Mutating a minibinder against a gammaproteobacterial chromosome partitioning protein

The starting design is a 73-residue minibinder with four helices, set against a chromosome partitioning protein from Gammaproteobacteria. All structures here are computer-generated, and the effects on binding are predicted from them rather than measured.

Target sequence: MTIELKQLSQLQALFKVLSSGAHINRLQETELWLDLEKHYVSYESLFSALGFALVLDGRGFAYFKTEQASAYTGKLTRRLALLLMLLFEYQADQGLHLFQFQQWRIDGPLLEKLCQHYHAMLEAEEMANPQALKETLERAARVGFALFDDGSFWLLPAVHRYLDLFEELAQADKPELDQLVPVSAETNDDAAEEIQEEIV

Starting binder: MSVLEVLKELLRQIKKADNLREGYAVFRKTRSFVRENKDGVDDKEFQKLVTRIDRKFIQKFIAKLTDDDFDRR

Folding the sequences together gives this model.
Amino acid sequence: MTIELKQLSQLQALFKVLSSGAHINRLQETELWLDLEKHYVSYESLFSALGFALVLDGRGFAYFKTEQASAYTGKLTRRLALLLMLLFEYQADQGLHLFQFQQWRIDGPLLEKLCQHYHAMLEAEEMANPQALKETLERAARVGFALFDDGSFWLLPAVHRYLDLFEELAQADKPELDQLVPVSAETNDDAAEEIQEEIV
Amino acid sequence: MSVLEVLKELLRQIKKADNLREGYAVFRKTRSFVRENKDGVDDKEFQKLVTRIDRKFIQKFIAKLTDDDFDRR
């Protein structure tokens, strides 16, 4: 494999973004995207030799696949996963098409509705207020899952990573949950666990 | 099976779930059940059970999410 470094005009900028754990989205980083796409074989080979697994997704985003849970942004991952899970559930209940998520205006009123509708779940991650949801989206924007424009947040193609996860989780065969047979022996254990859960 | 008995069964199931896939299945069934039983929203015991199920899901699975769970696919 011969890699012609002179042709990799965006190498430094691409590596800076990708190695930080951020995404390249086609319409937001168009010059970076075009260079990455045009020279994909060279970039993939070079980054692989450095230990980075490049993903270039045809839906318009790119990132370095994490090989292990190293550091860091685990709080963002958890909070964003919860926010998106609830947002997609809410929008589906409103009759919106989930694959059009890039067209959703995520504004203050919508965030308030999420807090009202899913308060208990959001409270478990200290996100049960619109400001905390906004802060999660701001951090997501710094890594390329969202952008702020026209007073609202908009999801970017990289959010497909979360949709793919949720869809895969939803494809489970019939779990034992489909058998809603009462289990008569659980009342005392539930009471003890209830006390502990309320403390936490 | 009554509304509260279904919720108690969902609570048992989230407690027994061993992985994110099983937990997510309980999450989705809970959301569907709540949506189908909106008359129960004002019932204290209904809300208490839903809250317990939801908190358990978060504690067991969402709070433990890592980039590995996300990128393993």

The binder's second and third helices lay Tyr24, Phe27, Phe57 and Ile58 across a hydrophobic patch that includes the target's Leu82, Met85, Leu86 and Met121. Beside it, binder Arg35 forms salt bridges with target Glu89 and Asp93. The fourth helix reaches a further site around target Thr77 and Arg161. This binder is the first working design, the one that mutations are made on and compared with until another replaces it.

The first design, D67N in the fourth helix, leaves predicted binding about the same. Asparagine keeps the aspartate's hydrogen bond to target Thr77 and rests on Ala69 instead of Thr66, which suggests that the bond needs no negative charge. Asp67 stays.

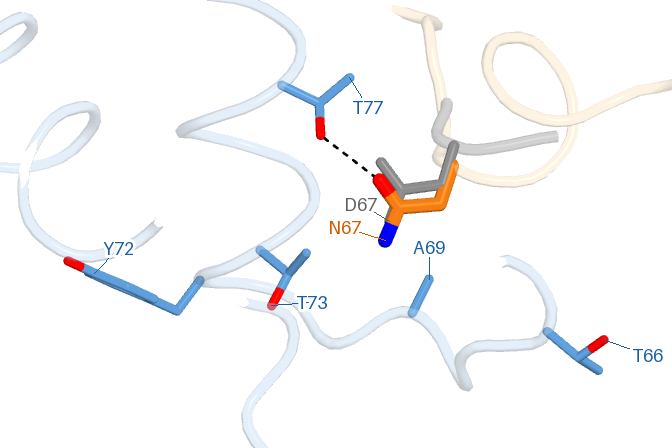
D67N beside target Thr66, Ala69 and Thr77, with the old side chain in gray, the new one in orange and target residues in blue. Each close-up shows one of several predicted models, with close polar atoms joined by dashes; the text goes by what most predictions agree on, which may be fewer bonds.

K15H, in the first helix, also makes little predicted difference. The lysine has no consistent partner, while histidine hydrogen-bonds to target Glu194 in a shifted pose. An extra contact need not bring an advantage, and the mutation is set aside.

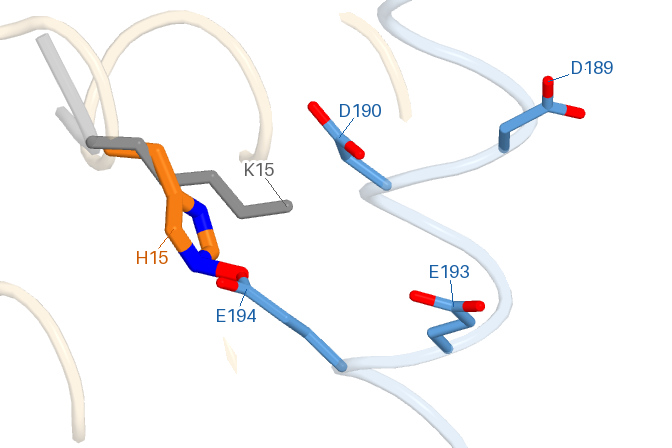
K15H near target Asp190, Glu193 and Glu194.

With A63N in the third helix, modelled binding is essentially unchanged. The pose shifts, but both side chains only graze target Arg78 and Glu125, so the working design keeps alanine.

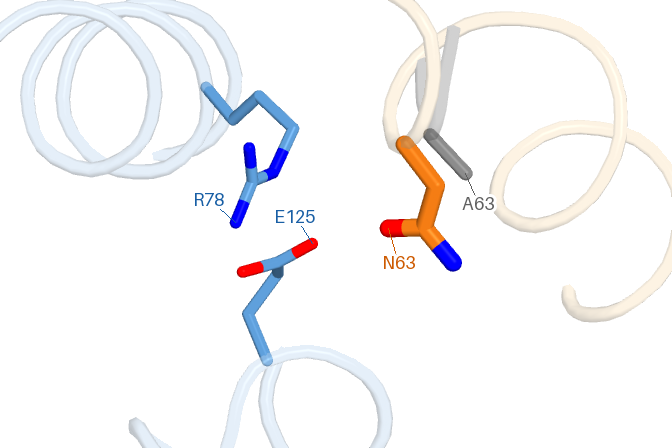
A63N near target Arg78 and Glu125.

D54P, in the same helix, is predicted to impair binding. Proline still touches target Met121, as aspartate does, but the binder adopts a different pose. Proline lacks the backbone NH that a helix uses for hydrogen bonding, so it may distort the segment carrying binder Phe57 and Ile58. It is dropped.

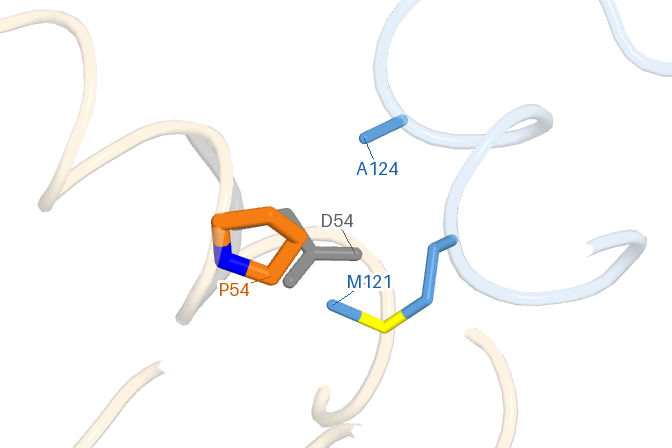
D54P by target Met121 and Ala124, with the old binder overlaid on the new pose.

The next design pairs R21M in the second helix with R73L at the binder's tail, and predicted binding is weaker. Methionine retains the contacts with target Leu169 and Ala172 but loses arginine's hydrogen bond to the backbone of Glu168. Binder Leu73 settles on target Leu165, where arginine only brushed Glu168. The pose shifts, making some new contacts but parting binder Phe27 from target Met85. Neither mutation can be blamed alone, and neither is kept.

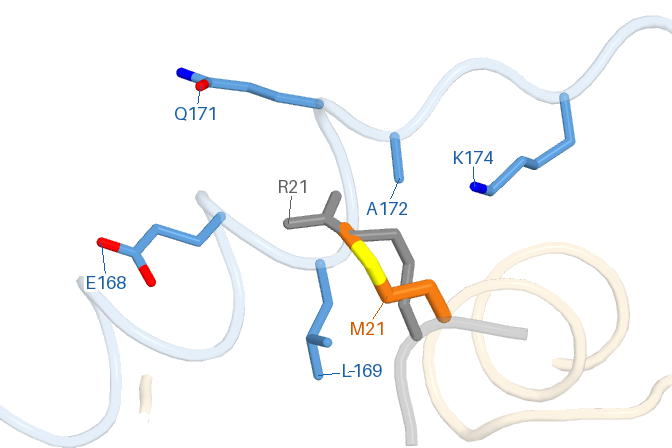
R21M among target Glu168, Leu169 and Ala172.

R21K together with D71N, in the fourth helix, gives a predicted gain. In a shifted pose, binder Lys21 stays against target Leu169, hydrogen-bonds to the backbone of Gln171 instead of Glu168, and adds a salt bridge with Asp173. Binder Asn71 keeps the bond to the backbone of target Thr66, exchanges the salt bridge with Arg161 for a hydrogen bond, and bonds to Lys65 through its own backbone. Either set of polar contacts could be responsible. Both mutations enter the working design.

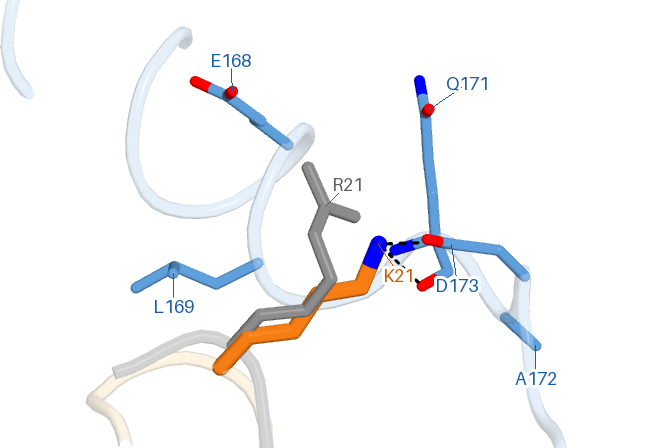
R21K among target Leu169, Gln171 and Asp173.

I58L, in the third helix, brings a large predicted loss and is discarded. Leucine meets the same target residues as isoleucine: Leu82, Met121 and Ala124. However, the binder shifts, and its Lys21, Phe27 and Arg28 lose their contacts with target Gln171, Met85 and Glu89, respectively. Leucine branches farther from the backbone, and that shape may fit poorly here despite being similarly hydrophobic.

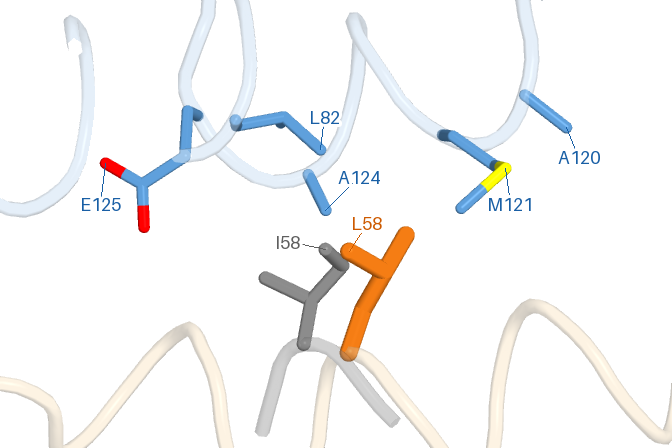
I58L against target Leu82, Met121 and Ala124.

R28Y, in the second helix, makes the design much less likely to bind, by the model. Arginine's salt bridge with target Glu89 disappears, and tyrosine finds no lasting partner. The pose also moves, breaking the bond from binder Lys21 to target Gln171. Trouble accommodating the rigid ring may matter as well as the missing charge. Arg28 remains.

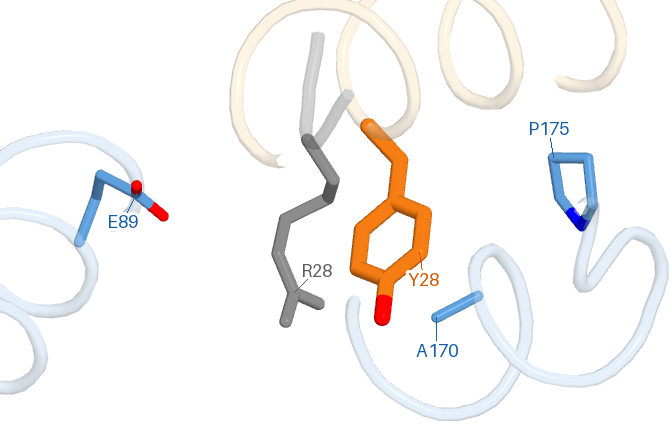
R28Y near target Glu89, Ala170 and Pro175.

K15Q is expected neither to help nor to hurt. Lysine only skims target Asp190 in the working design, and glutamine holds no regular contact as the pose shifts. The position appears tolerant, and lysine stays.

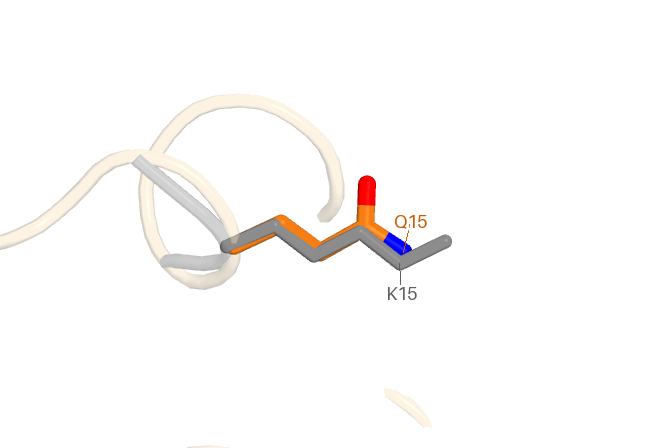
K15Q with the old binder overlaid on the new pose and no target residue close enough to draw.

F70L, in the fourth helix, is predicted to improve binding greatly. Phenylalanine lies against target Arg161, Tyr162 and Leu165; leucine keeps the first two and reaches Thr77 in place of Leu165. A smaller aliphatic side chain probably fits this site better than a flat ring. The gain comes even though binder Arg28 loses its salt bridge to target Glu89, so that pairing seems dispensable. Leu70 is carried forward.

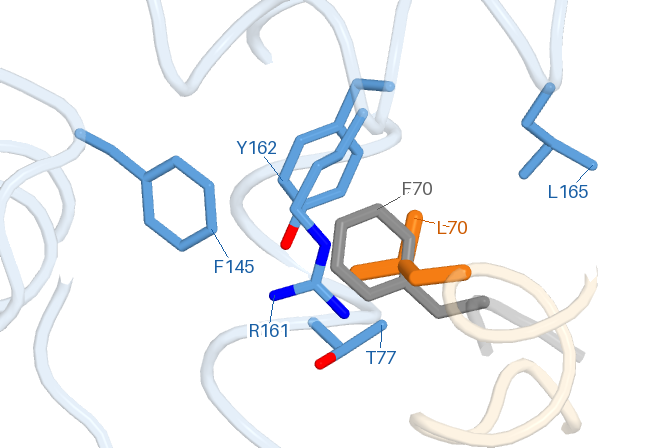
F70L among target Thr77, Arg161, Tyr162 and Leu165.

Predicted binding is far weaker with L65E, in the loop before the fourth helix. Leucine lightly touches target Gly74, Arg78 and Ala81, whereas the mutant cannot be placed reliably, leaving no new contacts to interpret. One possibility is that glutamate pays too much to shed water here, even with an arginine nearby. Leu65 is retained.

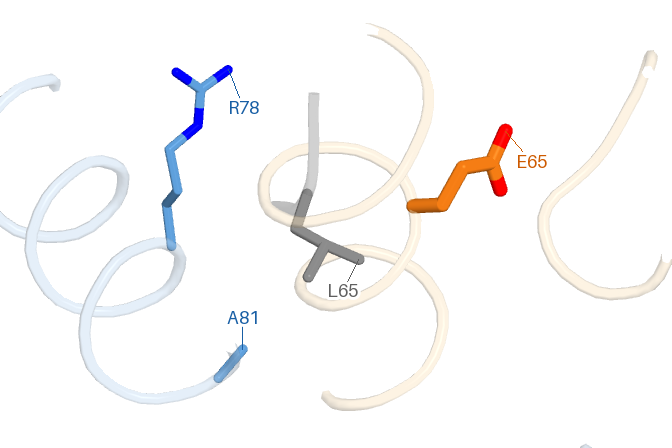
L65E near target Arg78 and Ala81.

I58V returns to the third helix and is expected to help. Valine preserves the contacts with target Leu82, Met121 and Ala124, while binder Ile62, a turn away, gains contacts with target Arg78 and Leu82. A salt bridge from binder Lys29 to target Asp178 is lost. Valine shares isoleucine's branch at the beta carbon, which leucine lacks, and being smaller may let the helix nestle closer. It joins the working design.

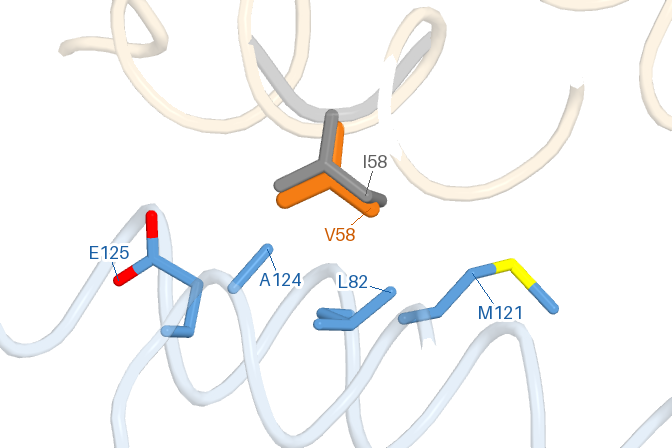
I58V against target Leu82, Met121 and Ala124.

D68N, in the fourth helix, has no clear predicted effect and is not adopted. Aspartate scarcely reaches target Glu67 and asparagine has no stable contact, so there was probably little charge repulsion to relieve.

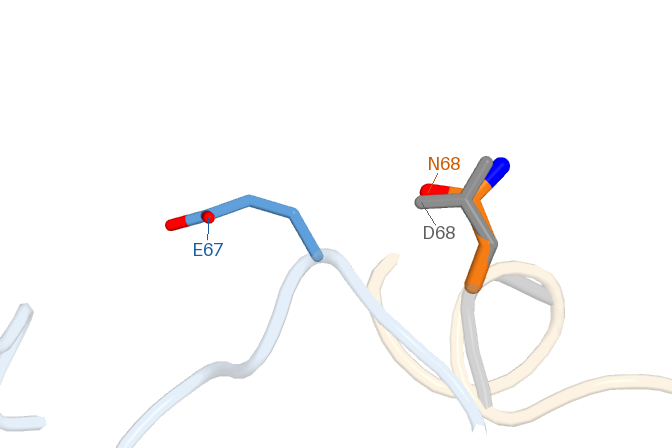
D68N near target Glu67.

R28K leaves predicted binding about level. Arginine now only brushes target Ala170, and lysine restores a salt bridge with Glu89. As the pose shifts, though, binder Arg35 and Arg72 lose their bridges to target Glu89 and Glu168, respectively. These changes may cancel, and Arg28 stays.

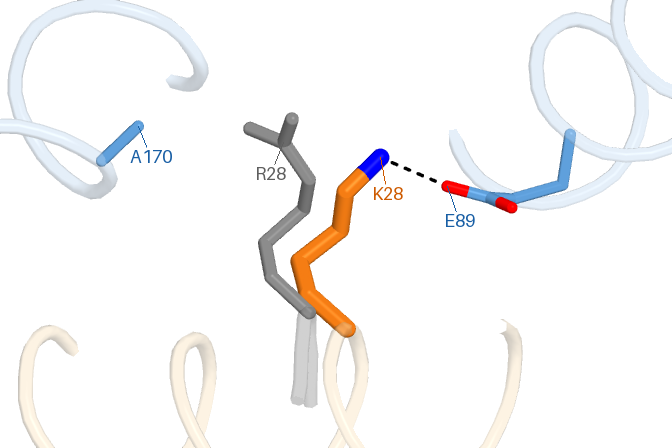
R28K near target Glu89 and Ala170.

K56A, in the third helix, is neutral by the model. The pose shifts, but neither lysine nor alanine engages the target consistently, and the working design is unchanged.

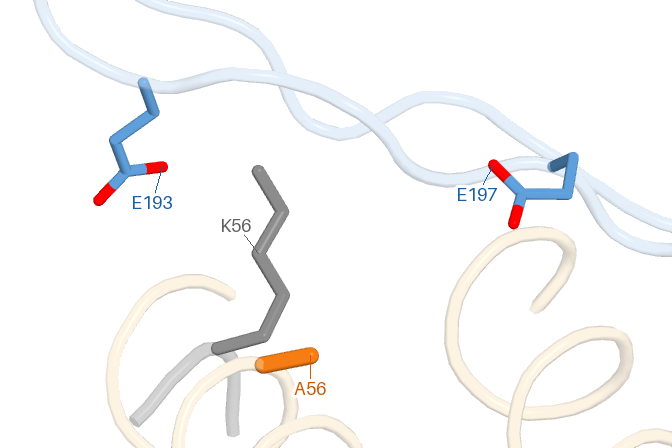
K56A with target Glu193 and Glu197.

For K48H, earlier in that helix, the prediction again hardly moves despite a shifted pose. Neither side chain has a regular partner on the target, which likely explains the indifference. Lys48 is kept.

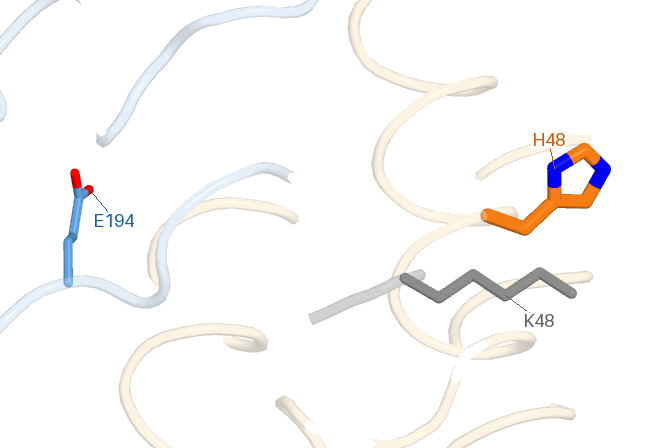
K48H with target Glu194.

A63Q yields neither a clear predicted gain nor a loss. Where alanine just grazes target Arg78 and Glu125, glutamine hydrogen-bonds to Glu125 and the backbone of Ala124, while binder Leu65 loses touch with target Arg78. The new bonds may do little more than replace bonds to water, and the mutation is left out.

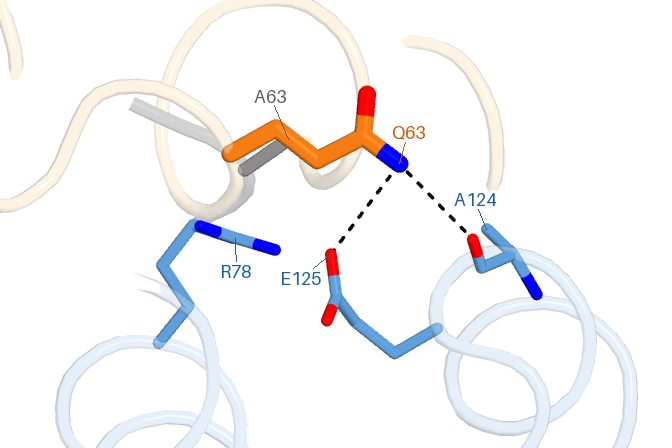
A63Q beside target Arg78, Ala124 and Glu125.

The best design overall carries R21K, I58V, F70L and D71N. Its interface is modelled with confidence, and its predicted binding is far stronger than that of the starting design.

Final binder: MSVLEVLKELLRQIKKADNLKEGYAVFRKTRSFVRENKDGVDDKEFQKLVTRIDRKFVQKFIAKLTDDDLNRR

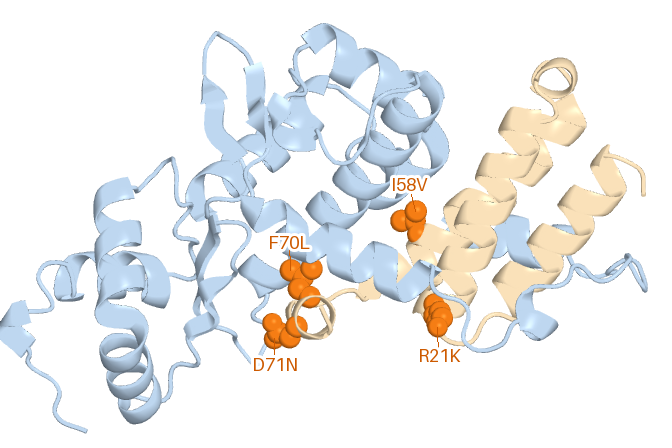
The final complex, with the target in pale blue, the binder in pale orange and the side chains changed by R21K, I58V, F70L and D71N as orange spheres.

Against this target, the predictions favor a hydrophobic face in which binder Tyr24, Phe27, Phe57, Val58 and Ile62 cover the patch around target Leu82, Met85 and Met121. Shape appears to matter most: a small beta-branched side chain suits binder position 58, and leucine suits position 70 much better than phenylalanine. Around these contacts, the favored design has Arg35 facing target Glu89 and Asp93, Lys21 reaching target Gln171 and Asp173, and Asn71 bonding to target Thr66 and Arg161, though the evidence for Lys21 and Asn71 applies only to the pair.

The predictions argue against proline at binder position 54, leucine at 58, tyrosine at 28, glutamate at 65, and the combination of Met21 and Leu73. They show little reward for extra hydrogen bonds from peripheral positions 15 and 63, and favor instead a close fit of the nonpolar side chains already lying against the target.